# Tuning a minibinder against a phosphotransferase subunit

The target is the oligo-beta-mannoside-specific phosphotransferase enzyme IIA component from Bacillales.

Target sequence: MIDREQELEALYLISMQMILHAGDARNDVMEALKCCEEEEYDRAEKVLEKANKDIVASHKLQTETVQKEAQGEEAIFSLLFAHAQDTLMTVKSEYEIAKRLVRVFRRIDEKIDGKKA

Starting binder, 90 residues: MTREDLRRVVNAFVGAVEEARFAARMNPDLPLDPIDERHLGEMERLIERMRAELDEPELDVLAVLRLGARYGLANKALKRNRQHQAAAAQ

The site is helical, with a hydrophobic patch formed by target Y12, L13, M16, I19, L20, L79 and L80. Around it lie the acidic E5, E9, D24 and D86, the basic R26, and H83. The binder meets this surface mainly through helices 1 and 3.

None of these binders has been made or tested, so every structure and binding effect is a prediction. Each round mutates the best design so far, called the template, and is judged against it.

## Round 1: R8H+V9M

Computed binding goes down sharply with R8H+V9M. In the template's helix 1, R8 lies against target L20 and forms a salt bridge with D24, while V9 nestles among target M16, I19 and L20. Histidine is shorter than arginine and mostly uncharged, and methionine may crowd the valine's space. The variant has no reliable modelled placement, and either mutation could be responsible.

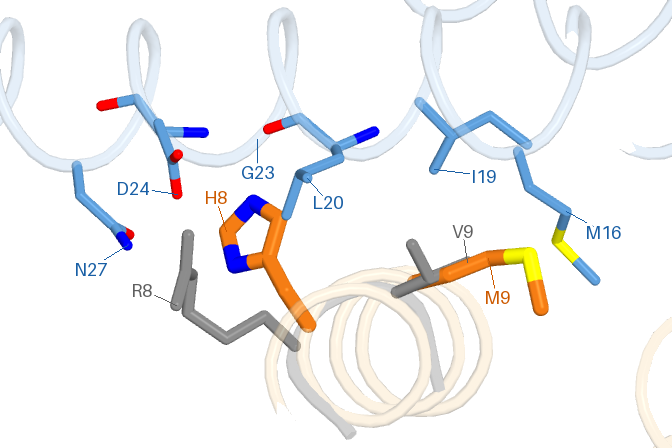
R8H+V9M overlaid on the template's pose near target M16, I19, L20 and D24, with old side chains gray, new ones orange and target residues blue. Throughout, dashed lines are the polar contacts of just the one model drawn; the description keeps to bonds found in a majority of the models.

## Round 2: A69G+L73A

A69G+L73A is predicted to be beneficial and becomes the template. Both mutations trim helix 3. Binder A69 rests on target Y12, whereas glycine only grazes Y12 and L80. Likewise, binder L73 sits against target L79, which alanine hardly reaches. Lighter contact does not itself explain a gain. Smaller residues may let the helix settle more comfortably, but their separate contributions are unclear.

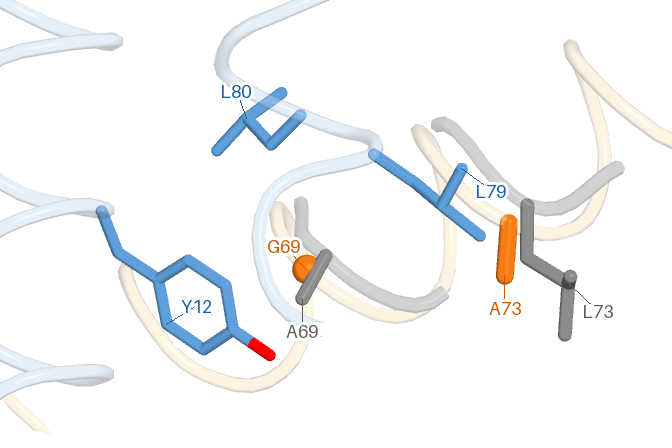
A69G+L73A beside target Y12, L79 and L80.

## Round 3: F13R

F13R is predicted to be severely damaging. On helix 1, the template's F13 contacts target M16, I19, L80 and H83, spanning two stretches of the site. With arginine, no dependable bound arrangement emerges. The likely problem is a charge placed in largely hydrophobic surroundings that suit an aromatic ring.

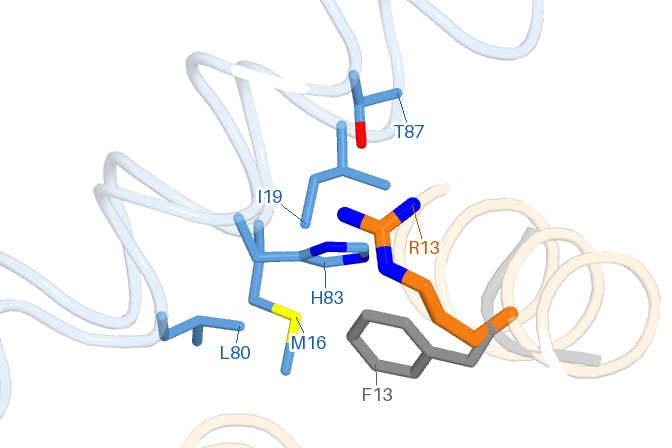
F13R overlaid on the template's pose among target M16, I19, L80 and H83.

## Round 4: M1Q+L65F

With M1Q+L65F, computed binding falls steeply. Binder M1, in the N-terminal loop, covers target L13, M16, Q17 and L20, and L65 on helix 3 fits against target Y12, L13 and M16. The variant cannot be placed with confidence. Glutamine may be too polar for this patch, phenylalanine too bulky, or both.

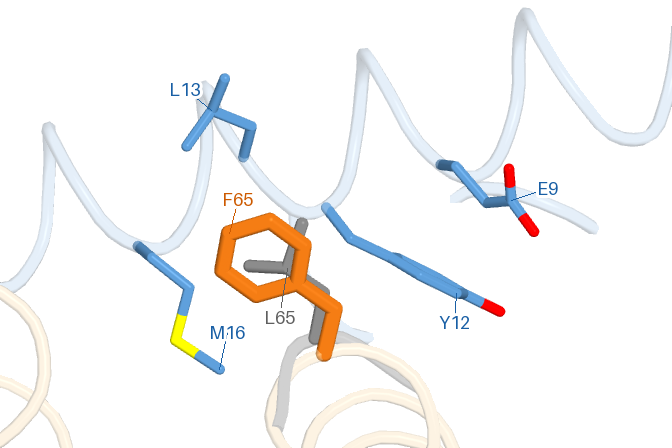
L65F overlaid on the template's pose near target E9, Y12, L13 and M16.

## Round 5: D5N

The prediction for D5N is deleterious. This helix 1 residue leans on target L20 whether it is aspartate or asparagine, so the contacts do not explain the loss. The negative charge may help in another way, perhaps by stabilizing the beginning of the binder's helix.

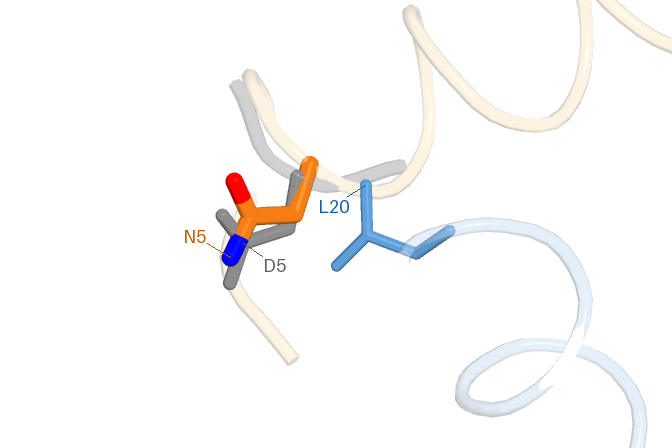
D5N next to target L20.

## Round 6: E19Y

E19Y sends computed binding far down. The template's E19, on helix 1, forms a salt bridge with target R26, while tyrosine finds no lasting contact. The ring apparently gives up an interaction at this polar edge without supplying a replacement.

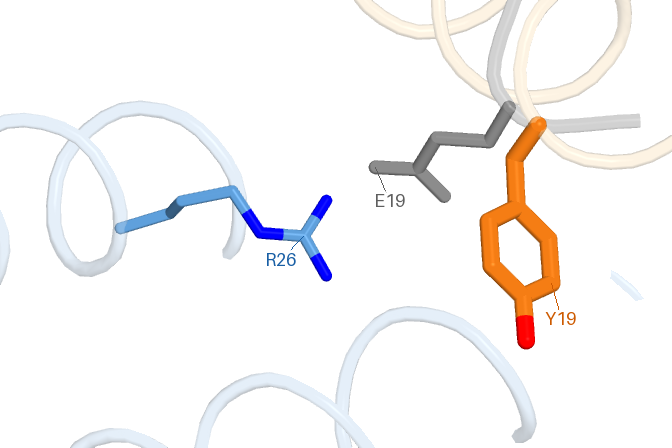
E19Y and target R26.

## Round 7: E4R+K79Y

The pair E4R+K79Y is predicted to be strongly deleterious. Binder position 4, on helix 1, has no stable contact with the target before or after. On helix 3, K79 pairs with target D86, and tyrosine loses that salt bridge and gains nothing steady. This is the more visible explanation, though the charge reversal at position 4 could also contribute.

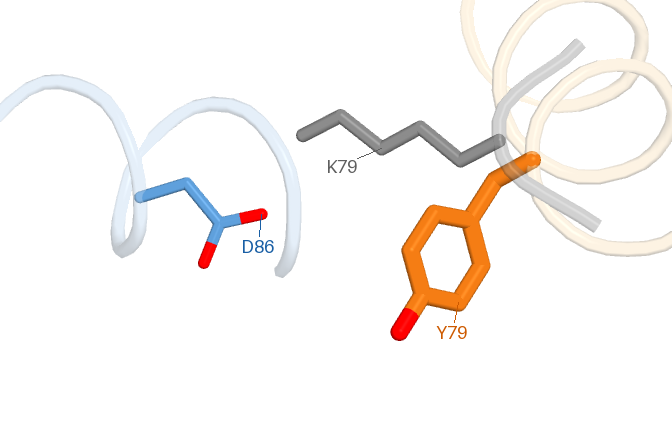
K79Y and target D86.

## Round 8: G69L

Computed binding drops a long way with G69L. The template's glycine on helix 3 just brushes target Y12 and L80, and the leucine variant has no trustworthy pose. The helix probably passes too close to the target here to accommodate a large, branched side chain, even a hydrophobic one.

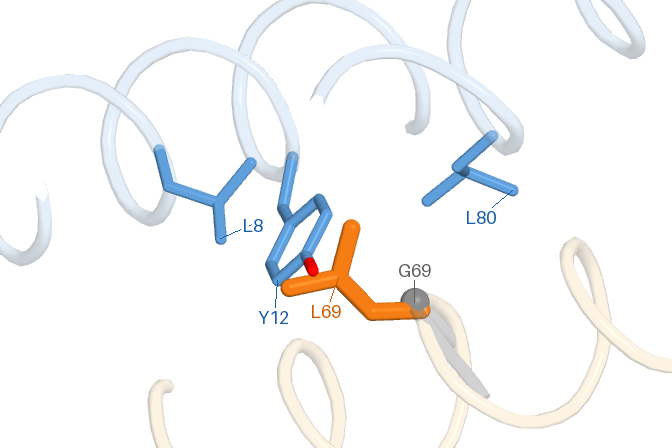
G69L overlaid on the template's pose near target L8, Y12 and L80.

## Round 9: R8Q

R8Q is predicted to be highly damaging. Glutamine cannot reproduce the salt bridge from binder R8 to target D24, and offers less chain to lay against L20. As in round 1, the binder's placement becomes uncertain. Replacing R8 is thus enough for a large predicted loss, which leaves the effect of V9M unknown.

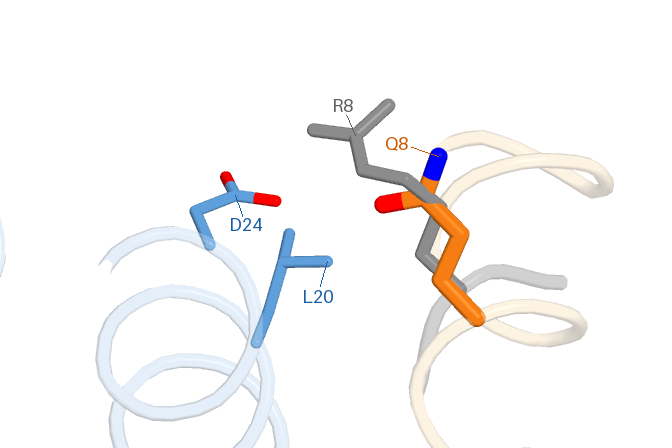
R8Q with target L20 and D24.

## Round 10: R66H

R66H lowers computed binding. From helix 3, R66 makes salt bridges to both target E5 and E9. Histidine hydrogen-bonds to E9 and sits against E9 and Y12, but these contacts seem a poor exchange for a long, positive side chain that reaches two acids.

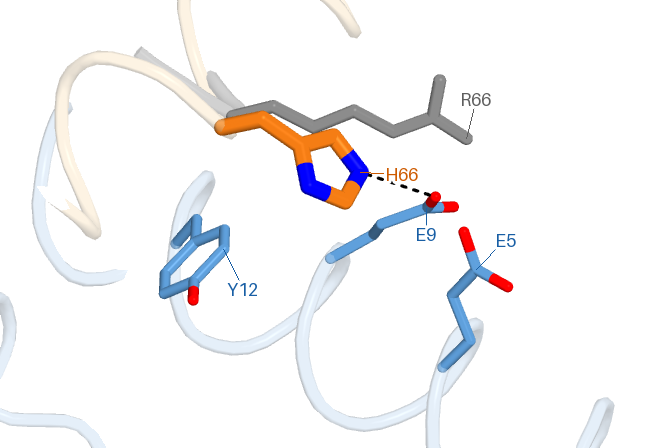
R66H near target E5, E9 and Y12.

## Round 11: N75A

N75A is predicted to be advantageous and is carried forward. On helix 3, asparagine's hydrogen bond to target H83 gives way to simple packing by alanine. Binder A73 now settles onto target L79, and K76 onto target A82. Meanwhile, binder F13 loses contact with H83, and E19 comes near the like-charged target E94.

A hydrogen bond does not always repay the cost of burying a polar group, and the smaller residue may allow helix 3 a better fit.

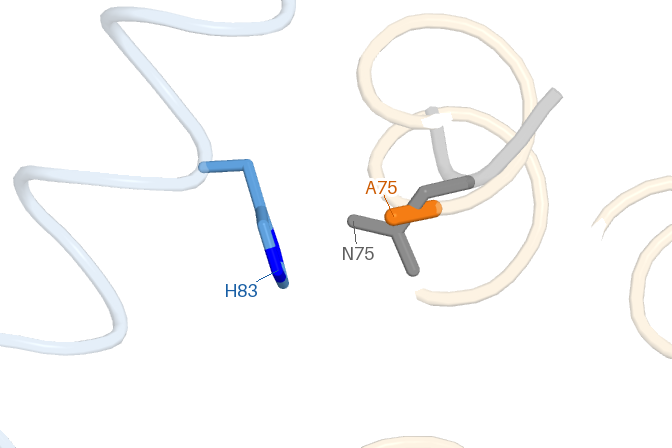
N75A beside target H83.

## Round 12: A16D+E19R

Computed binding goes up with A16D+E19R, and both helix 1 mutations join the template. Where A16 scarcely meets target H83, aspartate makes a hydrogen bond. R19 trades the salt bridge with target R26 for packing against it, despite their shared positive charge. Elsewhere, binder K76 gains contact with target H83, and F13 loses its contact with target L80.

The new hydrogen bond may outweigh the repulsion, or the arginine packing may itself help. Neither mutation is tried alone, so neither can take the credit.

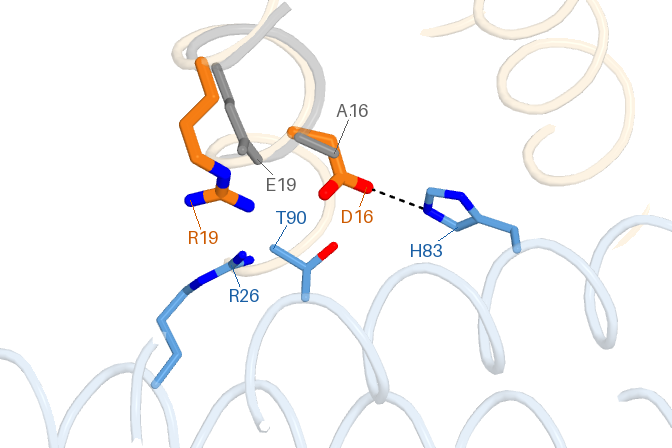
A16D+E19R with target R26, H83 and T90.

## Round 13: G69A+K79L

G69A+K79L is predicted to be neutral, and the template stays as it is. On helix 3, alanine at 69 regains contact with target Y12, while leucine at 79 loses the salt bridge and only skims target D86. Both effects could be small, or they could cancel. In this combination, at least, there is room for a methyl group at 69 and K79 is replaceable, which cautions against blaming round 7 on the lost bridge alone.

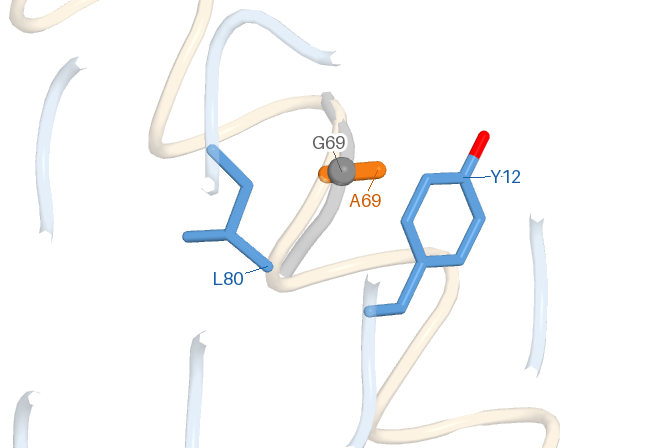
G69A near target Y12 and L80.

## Round 14: L6F+V64R

L6F+V64R brings a large fall in computed binding. Binder L6 on helix 1 and V64 on helix 3 both lie at the fringe of target M16. Phenylalanine presses onto M16, arginine makes no steady contact, and the binder shifts. Its F13 gains target L80 and H83 but loses M16, its D16 rests against H83, and its M1 loses target L13 and Q17. Added bulk or charge may disturb how the binder's helices fit together.

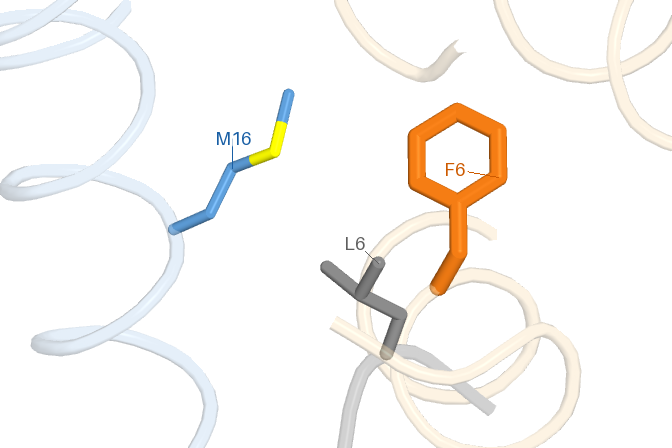
L6F beside target M16.

## Round 15: L6F+A75G

L6F+A75G is predicted to be damaging. Binder F6 again contacts target M16, while glycine at 75 gives up the packing against target H83. Neighbouring binder K76 also loses target A82 and H83, along with its salt bridge to D86. Glycine may loosen this part of helix 3, but L6F appears in two losing variants and remains a suspect too.

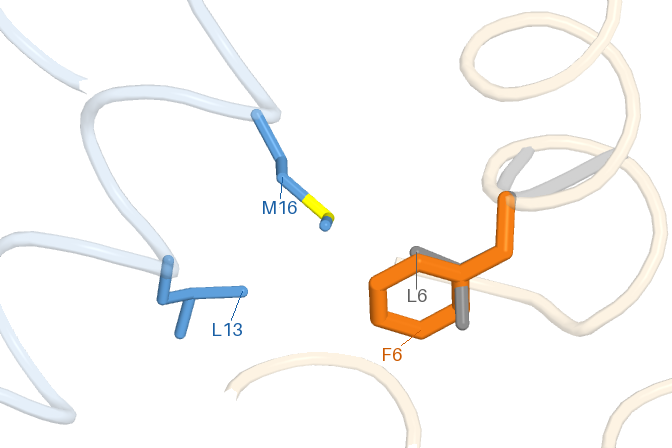
L6F with target L13 and M16.

## Round 16: L62V+Y71Q

Computed binding is much lower with L62V+Y71Q. In the template's helix 3, L62 lies against target E9, and Y71 lightly touches target H83. The variant yields no reliable pose, and these modest contacts do not readily explain so large a loss. Valine is less suited to helices than leucine, and removing the tyrosine ring might weaken the binder's own packing.

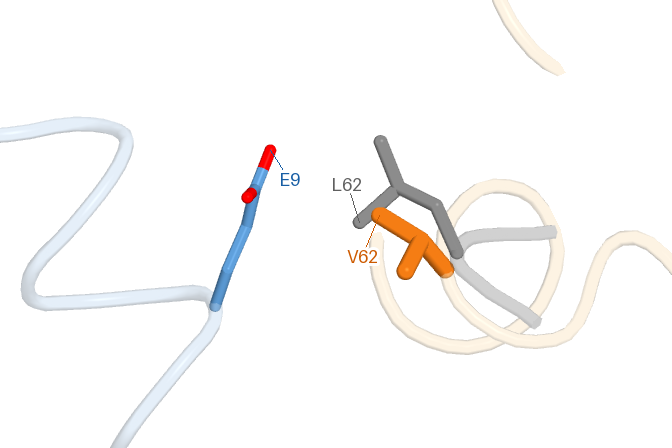
L62V near target E9.

## The resulting design

The best design is the template from round 12, carrying A16D+E19R+A69G+L73A+N75A. Its modelled interface is confident, and its predicted binding is far better than that of the start.

Final sequence: MTREDLRRVVNAFVGDVERARFAARMNPDLPLDPIDERHLGEMERLIERMRAELDEPELDVLAVLRLGGRYGAAAKALKRNRQHQAAAAQ

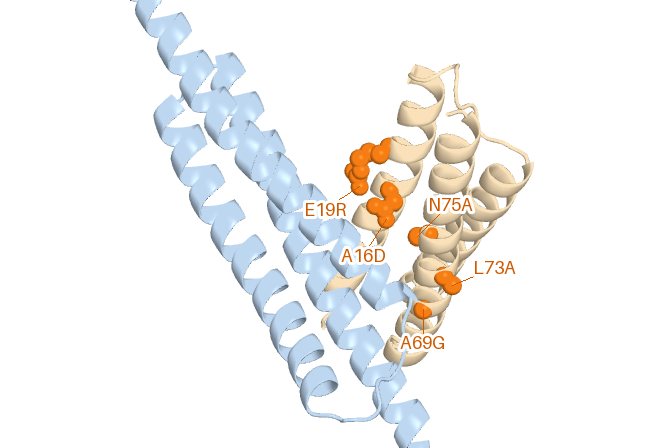
The final complex, with the target pale blue, the binder pale orange and side chains that differ from the start as orange spheres.

## What this target wants

The predictions favor hydrophobic cover over target Y12, L13, M16, I19 and L20, supplied by binder M1, V9, F13 and L65. Around that patch, they favor long, positive side chains facing the target's acids: binder R8 for D24, and R66 for E5 and E9. Binder K76 and K79 both pair with target D86, though K79 appears more negotiable.

On helix 3, the predictions favor small residues: glycine or possibly alanine at 69, and alanine at 73 and 75. On helix 1, they favor keeping D5 and taking D16 and R19 together, opposite target H83 and R26.

The single changes to avoid are arginine at binder position 13, leucine at 69, tyrosine at 19, asparagine at 5, and shorter, largely uncharged replacements for R8 or R66. Paired mutations also argue for caution with extra bulk at 6, 9 or 65, a charge at 64, glycine at 75, and changes to M1, L62 or Y71.